Interviewer: The target is a bacterial dihydrodipicolinate reductase: MKRRDIMKKYRVIIWGMGSVGRYAVKMIQGKKSLDLVGAIDTDPMKTGRDAGELFGFPSTGVIISDDIDQVLELEADVVLLYLPTIYEKGNMRPSGYRPMAENICRALKAKKNVLTPLPTYHLHKTAPAIYEMINQCAIENGVTFVQQGIFPGLYNPYLPVVLASMAGRVDRVIITGGEDDANNASPWVRVFGYGKDPAQFNSQRLKDIITSYYGPTVMEIADRVGIEYDEYVEEHEIFTAEVEMNPPWGPVKPGSISAHLFSMRCLRDGQEVTGFHFVHKVCHELQPNPPISDTISIEGEPNIKINIQGMLRSAEPFASSAAPSVNLIPQCVEAPAGIIDALDLPASKPVR

The starting design is a 92-residue minibinder: MSDIEELIRSGNKEELREAIFEPGFFKALVEAWFENEGDEEFQRKFKRSLSLIVDLMMDDDEVLDLIQELRETDPNVETFYEILDEYRGGPF

Computed backbone of the complex, before any changes:
Amino acid sequence: MKRRDIMKKYRVIIWGMGSVGRYAVKMIQGKKSLDLVGAIDTDPMKTGRDAGELFGFPSTGVIISDDIDQVLELEADVVLLYLPTIYEKGNMRPSGYRPMAENICRALKAKKNVLTPLPTYHLHKTAPAIYEMINQCAIENGVTFVQQGIFPGLYNPYLPVVLASMAGRVDRVIITGGEDDANNASPWVRVFGYGKDPAQFNSQRLKDIITSYYGPTVMEIADRVGIEYDEYVEEHEIFTAEVEMNPPWGPVKPGSISAHLFSMRCLRDGQEVTGFHFVHKVCHELQPNPPISDTISIEGEPNIKINIQGMLRSAEPFASSAAPSVNLIPQCVEAPAGIIDALDLPASKPVR
Amino acid sequence: MSDIEELIRSGNKEELREAIFEPGFFKALVEAWFENEGDEEFQRKFKRSLSLIVDLMMDDDEVLDLIQELRETDPNVETFYEILDEYRGGPF
């Protein structure tokens, strides 16, 4: 009994009770060092409901509330911020992240540490004004902001940098990701324009969304590993269906959009030194090109190649989408004030 | 509110586009969502309407601009995004 009485217990508020927040509730209930104390969501189907019972889990005794500031005033150590990505009007690049930064700062001003999977990587380079806004807010209130998710996040940039430690020399780091959206039940799947005429599709908007989300991780890997580059480029290739495809959410006729390849590269003298190549497609078995994989390739001394299977990031139960942030709670709460990168924290490991 | 529930049941993208520009659209959308809890057929059609709105946000600069502008002043737009996030942590 004595040793159990000295275990640290972190009090957690979840802000955003969607698919990721739902799994975070389940995960917290199984962890001795974590205690759910608040839950925020404005969906009227969720407010007034127990944060566990709503989802078929054991009762938490925590009622989901739409009174954001009242919940943020609770005695708590950390906010898990699971809100959708939001942008300034007309700006889907990292410099347009001010609305997200305002939500982050709202929790920091309530003297809460903040942990989020939102795509705020390499922000000191990609959006210095947004970085300063968050960093100053965190420092002034004596609290920490940490970004960690799965993809981007633990998969990229975190794991490639950690794995590069196996090598005495690293010349190149190339990451791939691939998803088959045939079973993607989300309304958000429509951003990929599956089944649309490629000539009528706003490909630039999609490219901006995707490359802003992941591109900063490619630059962060280069900087962390110590690979020099002189250019950063973003590319987008659209593929069309050669056969009729019938995923549950709607038909994809021959000649319409069926796949995308996004390529984000750091170059040195025209040669790719770090890169992320990401495929979204429909019905992979009907049309194998472009190929999909989740791989990390490190060229150097030695060469290292890793393939990951089972990283479920866009399907039920969304475990891998929640776990990286939940597992980093102790490191976030114990960290110095300000923005702290996950790679500068004690090593990520399962919370107890 | 017969107009919003009828729009959702019909699934007409052009009529939905026109309705988005009317005052109170997102309030009516959120109310219809809540008032029809447990109606599986309505939820399926509501999800279809969400997909059509995402299409419009991708294809129509006026719609995206409106939604982003309203997000600053209409709390129902924020709730609309939370409803969308129920299906996945979205990229917008």

Where do they meet?

Designer: Binder helix 4 lies along target P187, W188 and V191, beside the basic R190, K196 and R205. Helices 3 and 6 reach the target loop around D43, helix 5 meets target K89, and the tail approaches target I209. All structures and binding outcomes here are computed, not measured.

Interviewer: Would the binder with M58L and E82S bind less well than the starting design?

Designer: Yes, it is predicted to. In helix 4, M58 spans target V191, F201, R205 and L206, whereas leucine reaches only R190 and V191 in a shifted pose. In helix 6, serine removes a negative charge near target D41 and hydrogen-bonds to D43 and K46. The lost nonpolar contact may outweigh that gain.

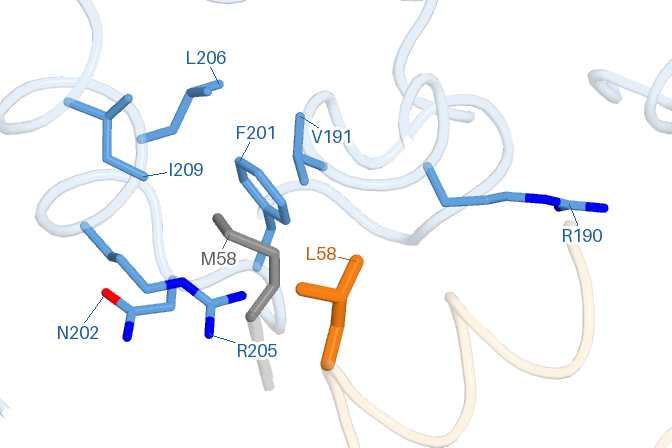
M58L near target V191, F201 and R205, with the old side chain gray, the new one orange and target residues blue. The close-ups each come from a single predicted structure, whose polar contacts are dashed; the text follows the consensus of the predictions, so the two can differ.

Interviewer: Up, down or flat for Q68L with F92V?

Designer: Sharply down, by prediction. Leucine in helix 5 cannot make Q68's hydrogen bond to the target G90 backbone. The tail's F92 nestles among target M92, W188, V191 and I209, while the smaller valine moves to I210, Y213 and Y214. Either loss could matter.

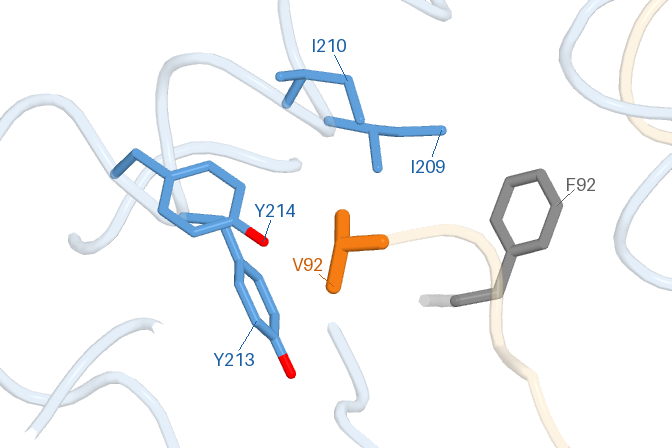
F92V near target I209, I210, Y213 and Y214, with the old binder laid onto the new pose.

Interviewer: Do K47F and D65T improve, impair or maintain binding?

Designer: They likely impair it, by prediction. Phenylalanine in helix 4 still touches target P187 but has no donor to replace K47's hydrogen bond to the A185 backbone, a plausible cost. Threonine in helix 5 still meets target K89, though without a complementary charge.

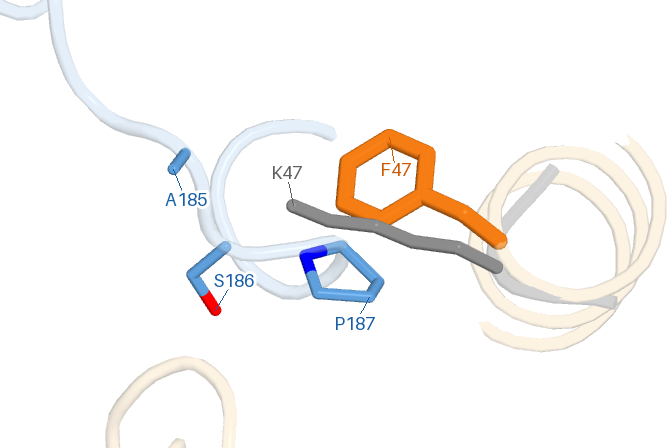
K47F beside target A185, S186 and P187.

Interviewer: Would E37D with I83M bind less well than the best design so far?

Designer: Yes, far less well in the model. The shorter aspartate, in the loop after helix 3, keeps contact with target M45 but loses the salt bridge to R49. Position 83 in helix 6 only grazes target D43 either way. These changes hardly explain so large a drop.

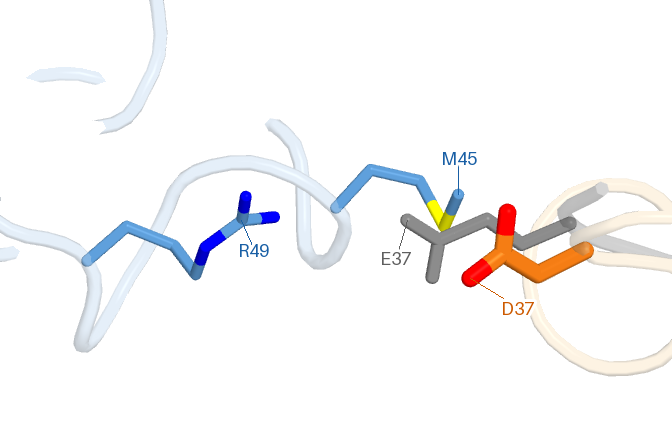
E37D beside target M45 and R49.

Interviewer: Which way does binding move with W33Y and F92A?

Designer: The prediction is far down. In helix 3, W33 hydrogen-bonds to target D43 and leans against M45, while tyrosine makes no lasting contact. Alanine likewise gives up F92's whole hydrophobic patch, so two separate parts of the binder lose their hold.

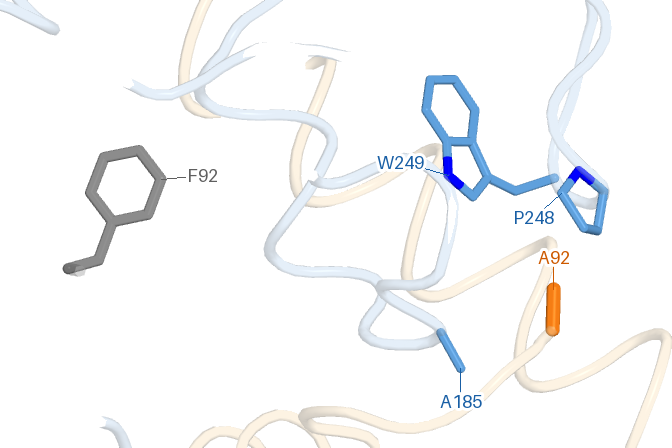
F92A with target A185, P248 and W249, the old binder laid onto the new pose.

Interviewer: What is your estimate for D59W with R88Q?

Designer: Predicted binding is severely impaired. D59 in helix 4 pairs with target K196, which tryptophan cannot do, and the tail's R88 only brushes the target around N184 and S186. The variant cannot be placed reliably, so blaming the salt bridge is a guess.

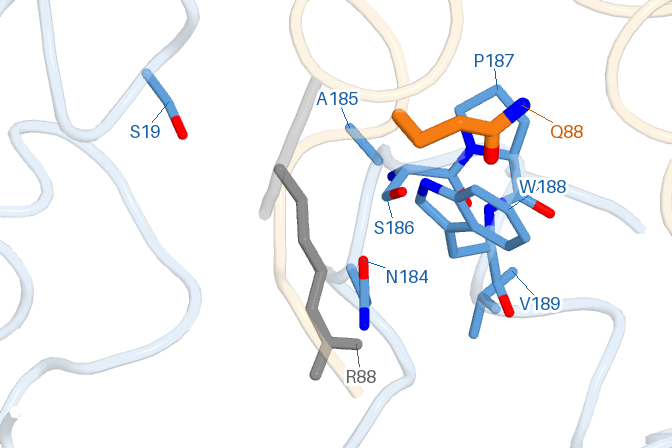
R88Q near target S19, N184, S186 and W188, with the variant laid onto the earlier pose.

Interviewer: Would W33Y with R71M bind less well?

Designer: No, about as well, by prediction, so the starting design stays. Methionine in helix 5 touches target I86 as arginine does. Y33 again loses its contacts, while binder F34 and T79 settle against target D43. This suggests that W33 is dispensable and F92A drives the earlier drop, unless R71M is compensating.

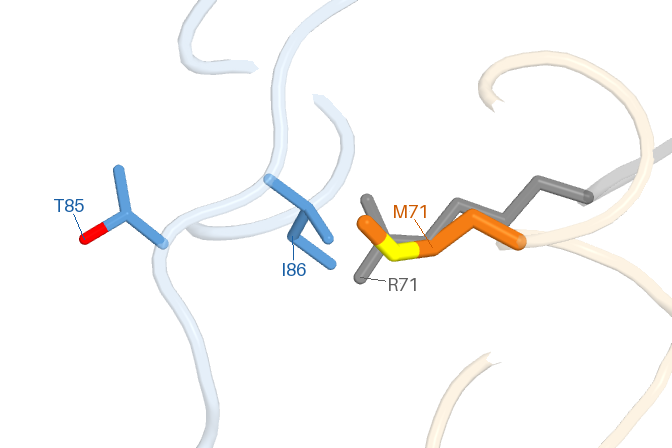
R71M beside target T85 and I86.

Interviewer: Up, down or flat for M58A with E86L?

Designer: Steeply down in the model. Alanine is too short to span M58's patch from target V191 to L206, and leucine in helix 6 cannot form E86's salt bridges to target R22 and K46. With no trustworthy pose, the cause stays open.

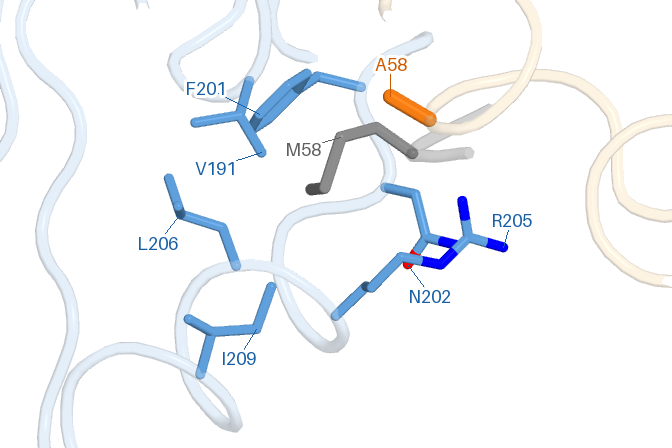
M58A near target V191, F201, R205 and L206.

Interviewer: Do K47M and L84Y improve, impair or maintain binding?

Designer: They likely impair it badly, by prediction. Methionine cannot donate K47's hydrogen bond to target A185. L84 in helix 6 fits against target P187 and W188, where tyrosine may be too bulky. The pose is too uncertain to confirm either idea.

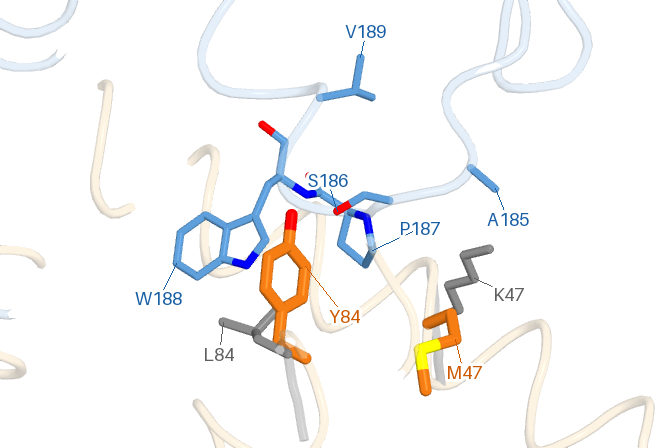
L84Y and K47M near target A185, P187 and W188, with the variant laid onto the earlier pose.

Interviewer: Would D65Y with F92I bind less well?

Designer: Yes, much less well, the model says. Y65 touches target K89 and G90 but carries no negative charge. I92, like valine before it, leaves the W188 and V191 patch for target Y213 and Y214. Hydrophobicity alone seems insufficient there, and the ring's size and shape may matter.

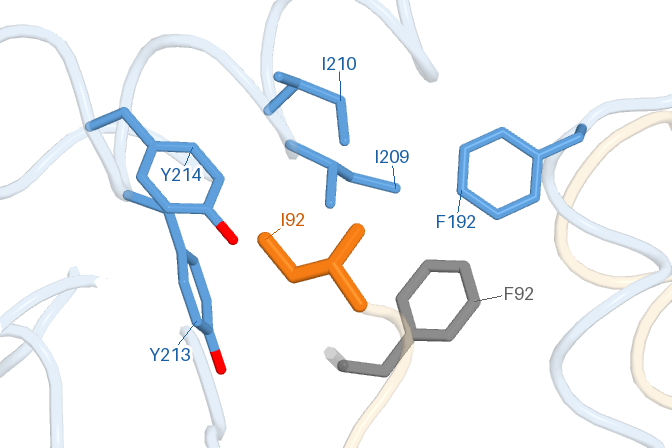
F92I near target I209, Y213 and Y214, with the old binder laid onto the new pose.

Interviewer: Which way for E78L with I83A?

Designer: Down, as computed. Both lie in helix 6. E78 only skims target T42, whereas leucine rests against T42 and D43, and alanine loses I83's faint contact with D43. The pose shifts, and binder V30 and W33 lose contacts. A greasy side chain may suit this polar loop poorly, but the cause is unclear.

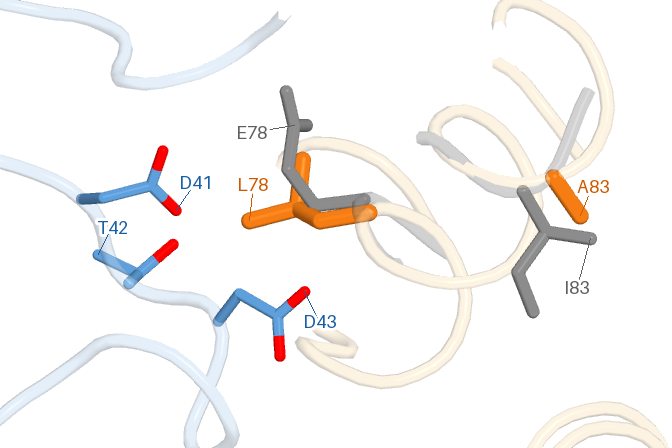
E78L and I83A near target D41, T42 and D43, with the old binder laid onto the new pose.

Interviewer: What is your estimate for E82Q with E86S?

Designer: Predicted binding improves, and this becomes the best design so far. E82 puts a negative charge beside target D41, while neutral glutamine touches D41 and hydrogen-bonds to T42. S86 trades the salt bridges to target R22 and K46 for a hydrogen bond to K46, and binder D85 gains a backbone bond to target S19. Less repulsion near the acidic loop probably helps, though neither mutation is tested alone.

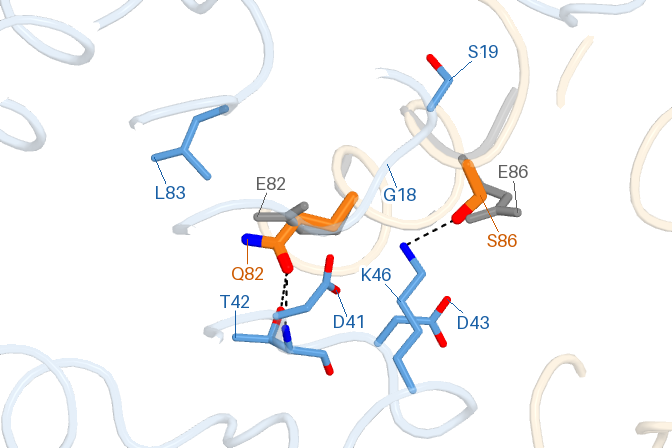
E82Q and E86S near target D41, T42, D43 and K46.

Interviewer: Would adding D59E and Y87R make that design bind less well?

Designer: Yes, by a wide predicted margin. E59 preserves the salt bridge to target K196. Binder Y87, in helix 6, lies against target S186 and P187, but arginine only grazes P317 and F318 as the pose shifts. Losing an aromatic ring against proline is the likelier cost.

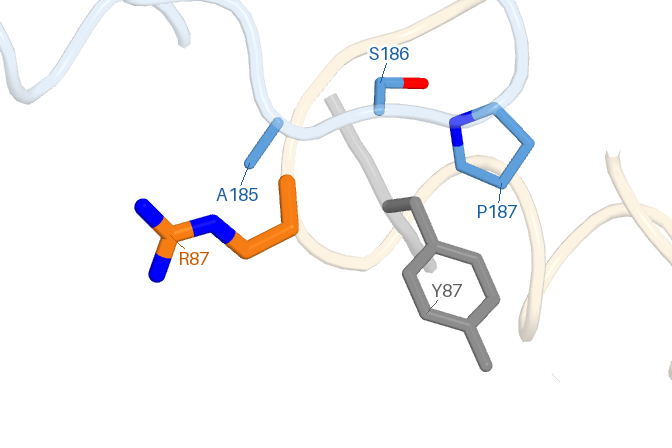
Y87R near target A185, S186 and P187.

Interviewer: Up, down or flat for M58L with D65E?

Designer: Far down, by prediction. This time leucine keeps target V191 and R205 and trades L206 for F201, while E65 still meets target K89. Binder D55 and P91 lose contact with target R190 and F192, respectively. The contacts don't account for the size of the fall.

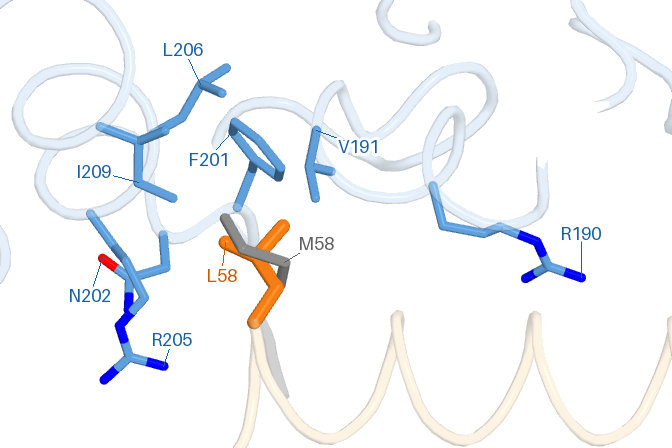
M58L near target V191, F201, R205 and L206.

Interviewer: Do F34Y and R71L improve, impair or maintain binding?

Designer: They likely improve predicted binding, and both are kept. In helix 3, F34 touches target P44 and M45, while tyrosine keeps M45 and hydrogen-bonds to D43. R71 touches target I86 and P99, while leucine sits against P84 and I86, a natural nonpolar match. The pose shifts and binder W33 lets go of D43, so Y34 may be taking over its role. The credit belongs to the pair.

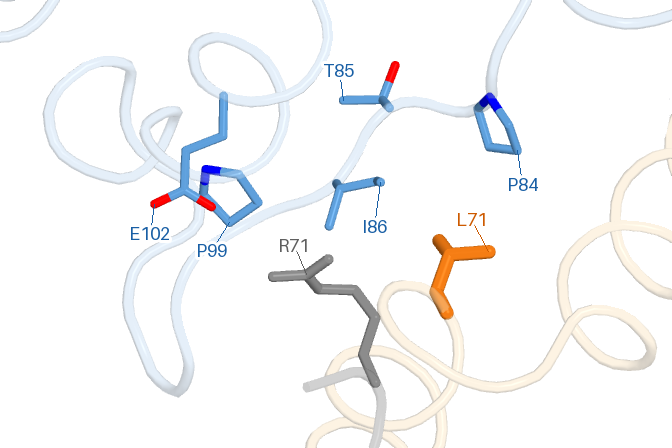
R71L near target P84, I86 and P99.

Interviewer: Would adding P75I and G89R make it bind less well?

Designer: Yes, far less well in the prediction. P75 in helix 6 touches target T42, and the tail's G89 lies lightly against target P317 and F318. Replacing proline and glycine could disturb the backbone's shape, but no dependable pose emerges to show it.

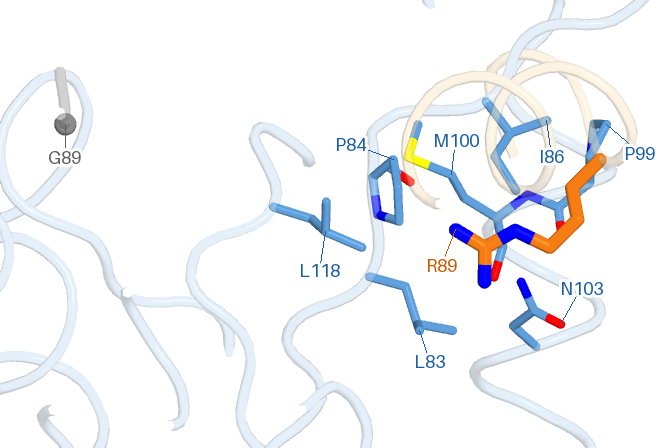
G89R near target L83, P84, I86 and P99, with the variant laid onto the earlier pose.

Interviewer: Which design comes out best overall?

Designer: The one carrying F34Y, R71L, E82Q and E86S: MSDIEELIRSGNKEELREAIFEPGFFKALVEAWYENEGDEEFQRKFKRSLSLIVDLMMDDDEVLDLIQELLETDPNVETFYQILDSYRGGPF

Its modelled interface is confident, and it is predicted to bind far better than the start.

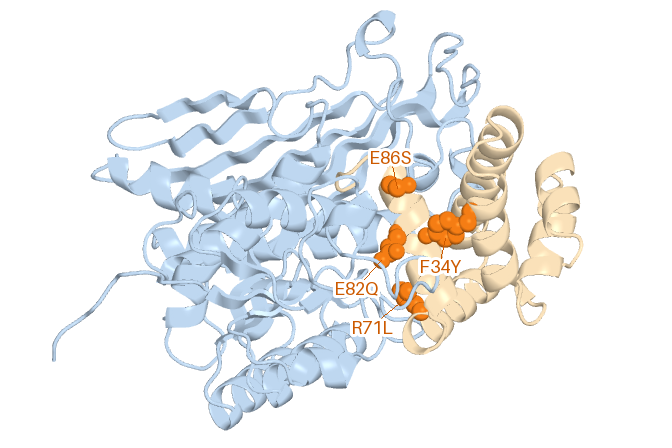
The final complex, with the target pale blue, the binder pale orange and the changed side chains as orange spheres.

Interviewer: So what does this target want from a binder?

Designer: Mutations come in pairs, so each preference is an inference. The predictions favor a nonpolar core, with binder L50, V54, L84 and Y87 around target P187, M58 reaching V191 and L206, and F92 against V191 and I209. Around it, they favor binder K47 bonding to the target A185 backbone, and the acids D55, D59 and D61 facing target R190, K196 and R205.

Near target D41, D43 and K46, they favor neutral hydrogen-bonding side chains such as Y34, Q82 and S86, and beside target P84 and I86, a leucine at 71. They argue against an acid at binder position 82, smaller side chains at 92, and replacing M58, Y87, P75 or G89.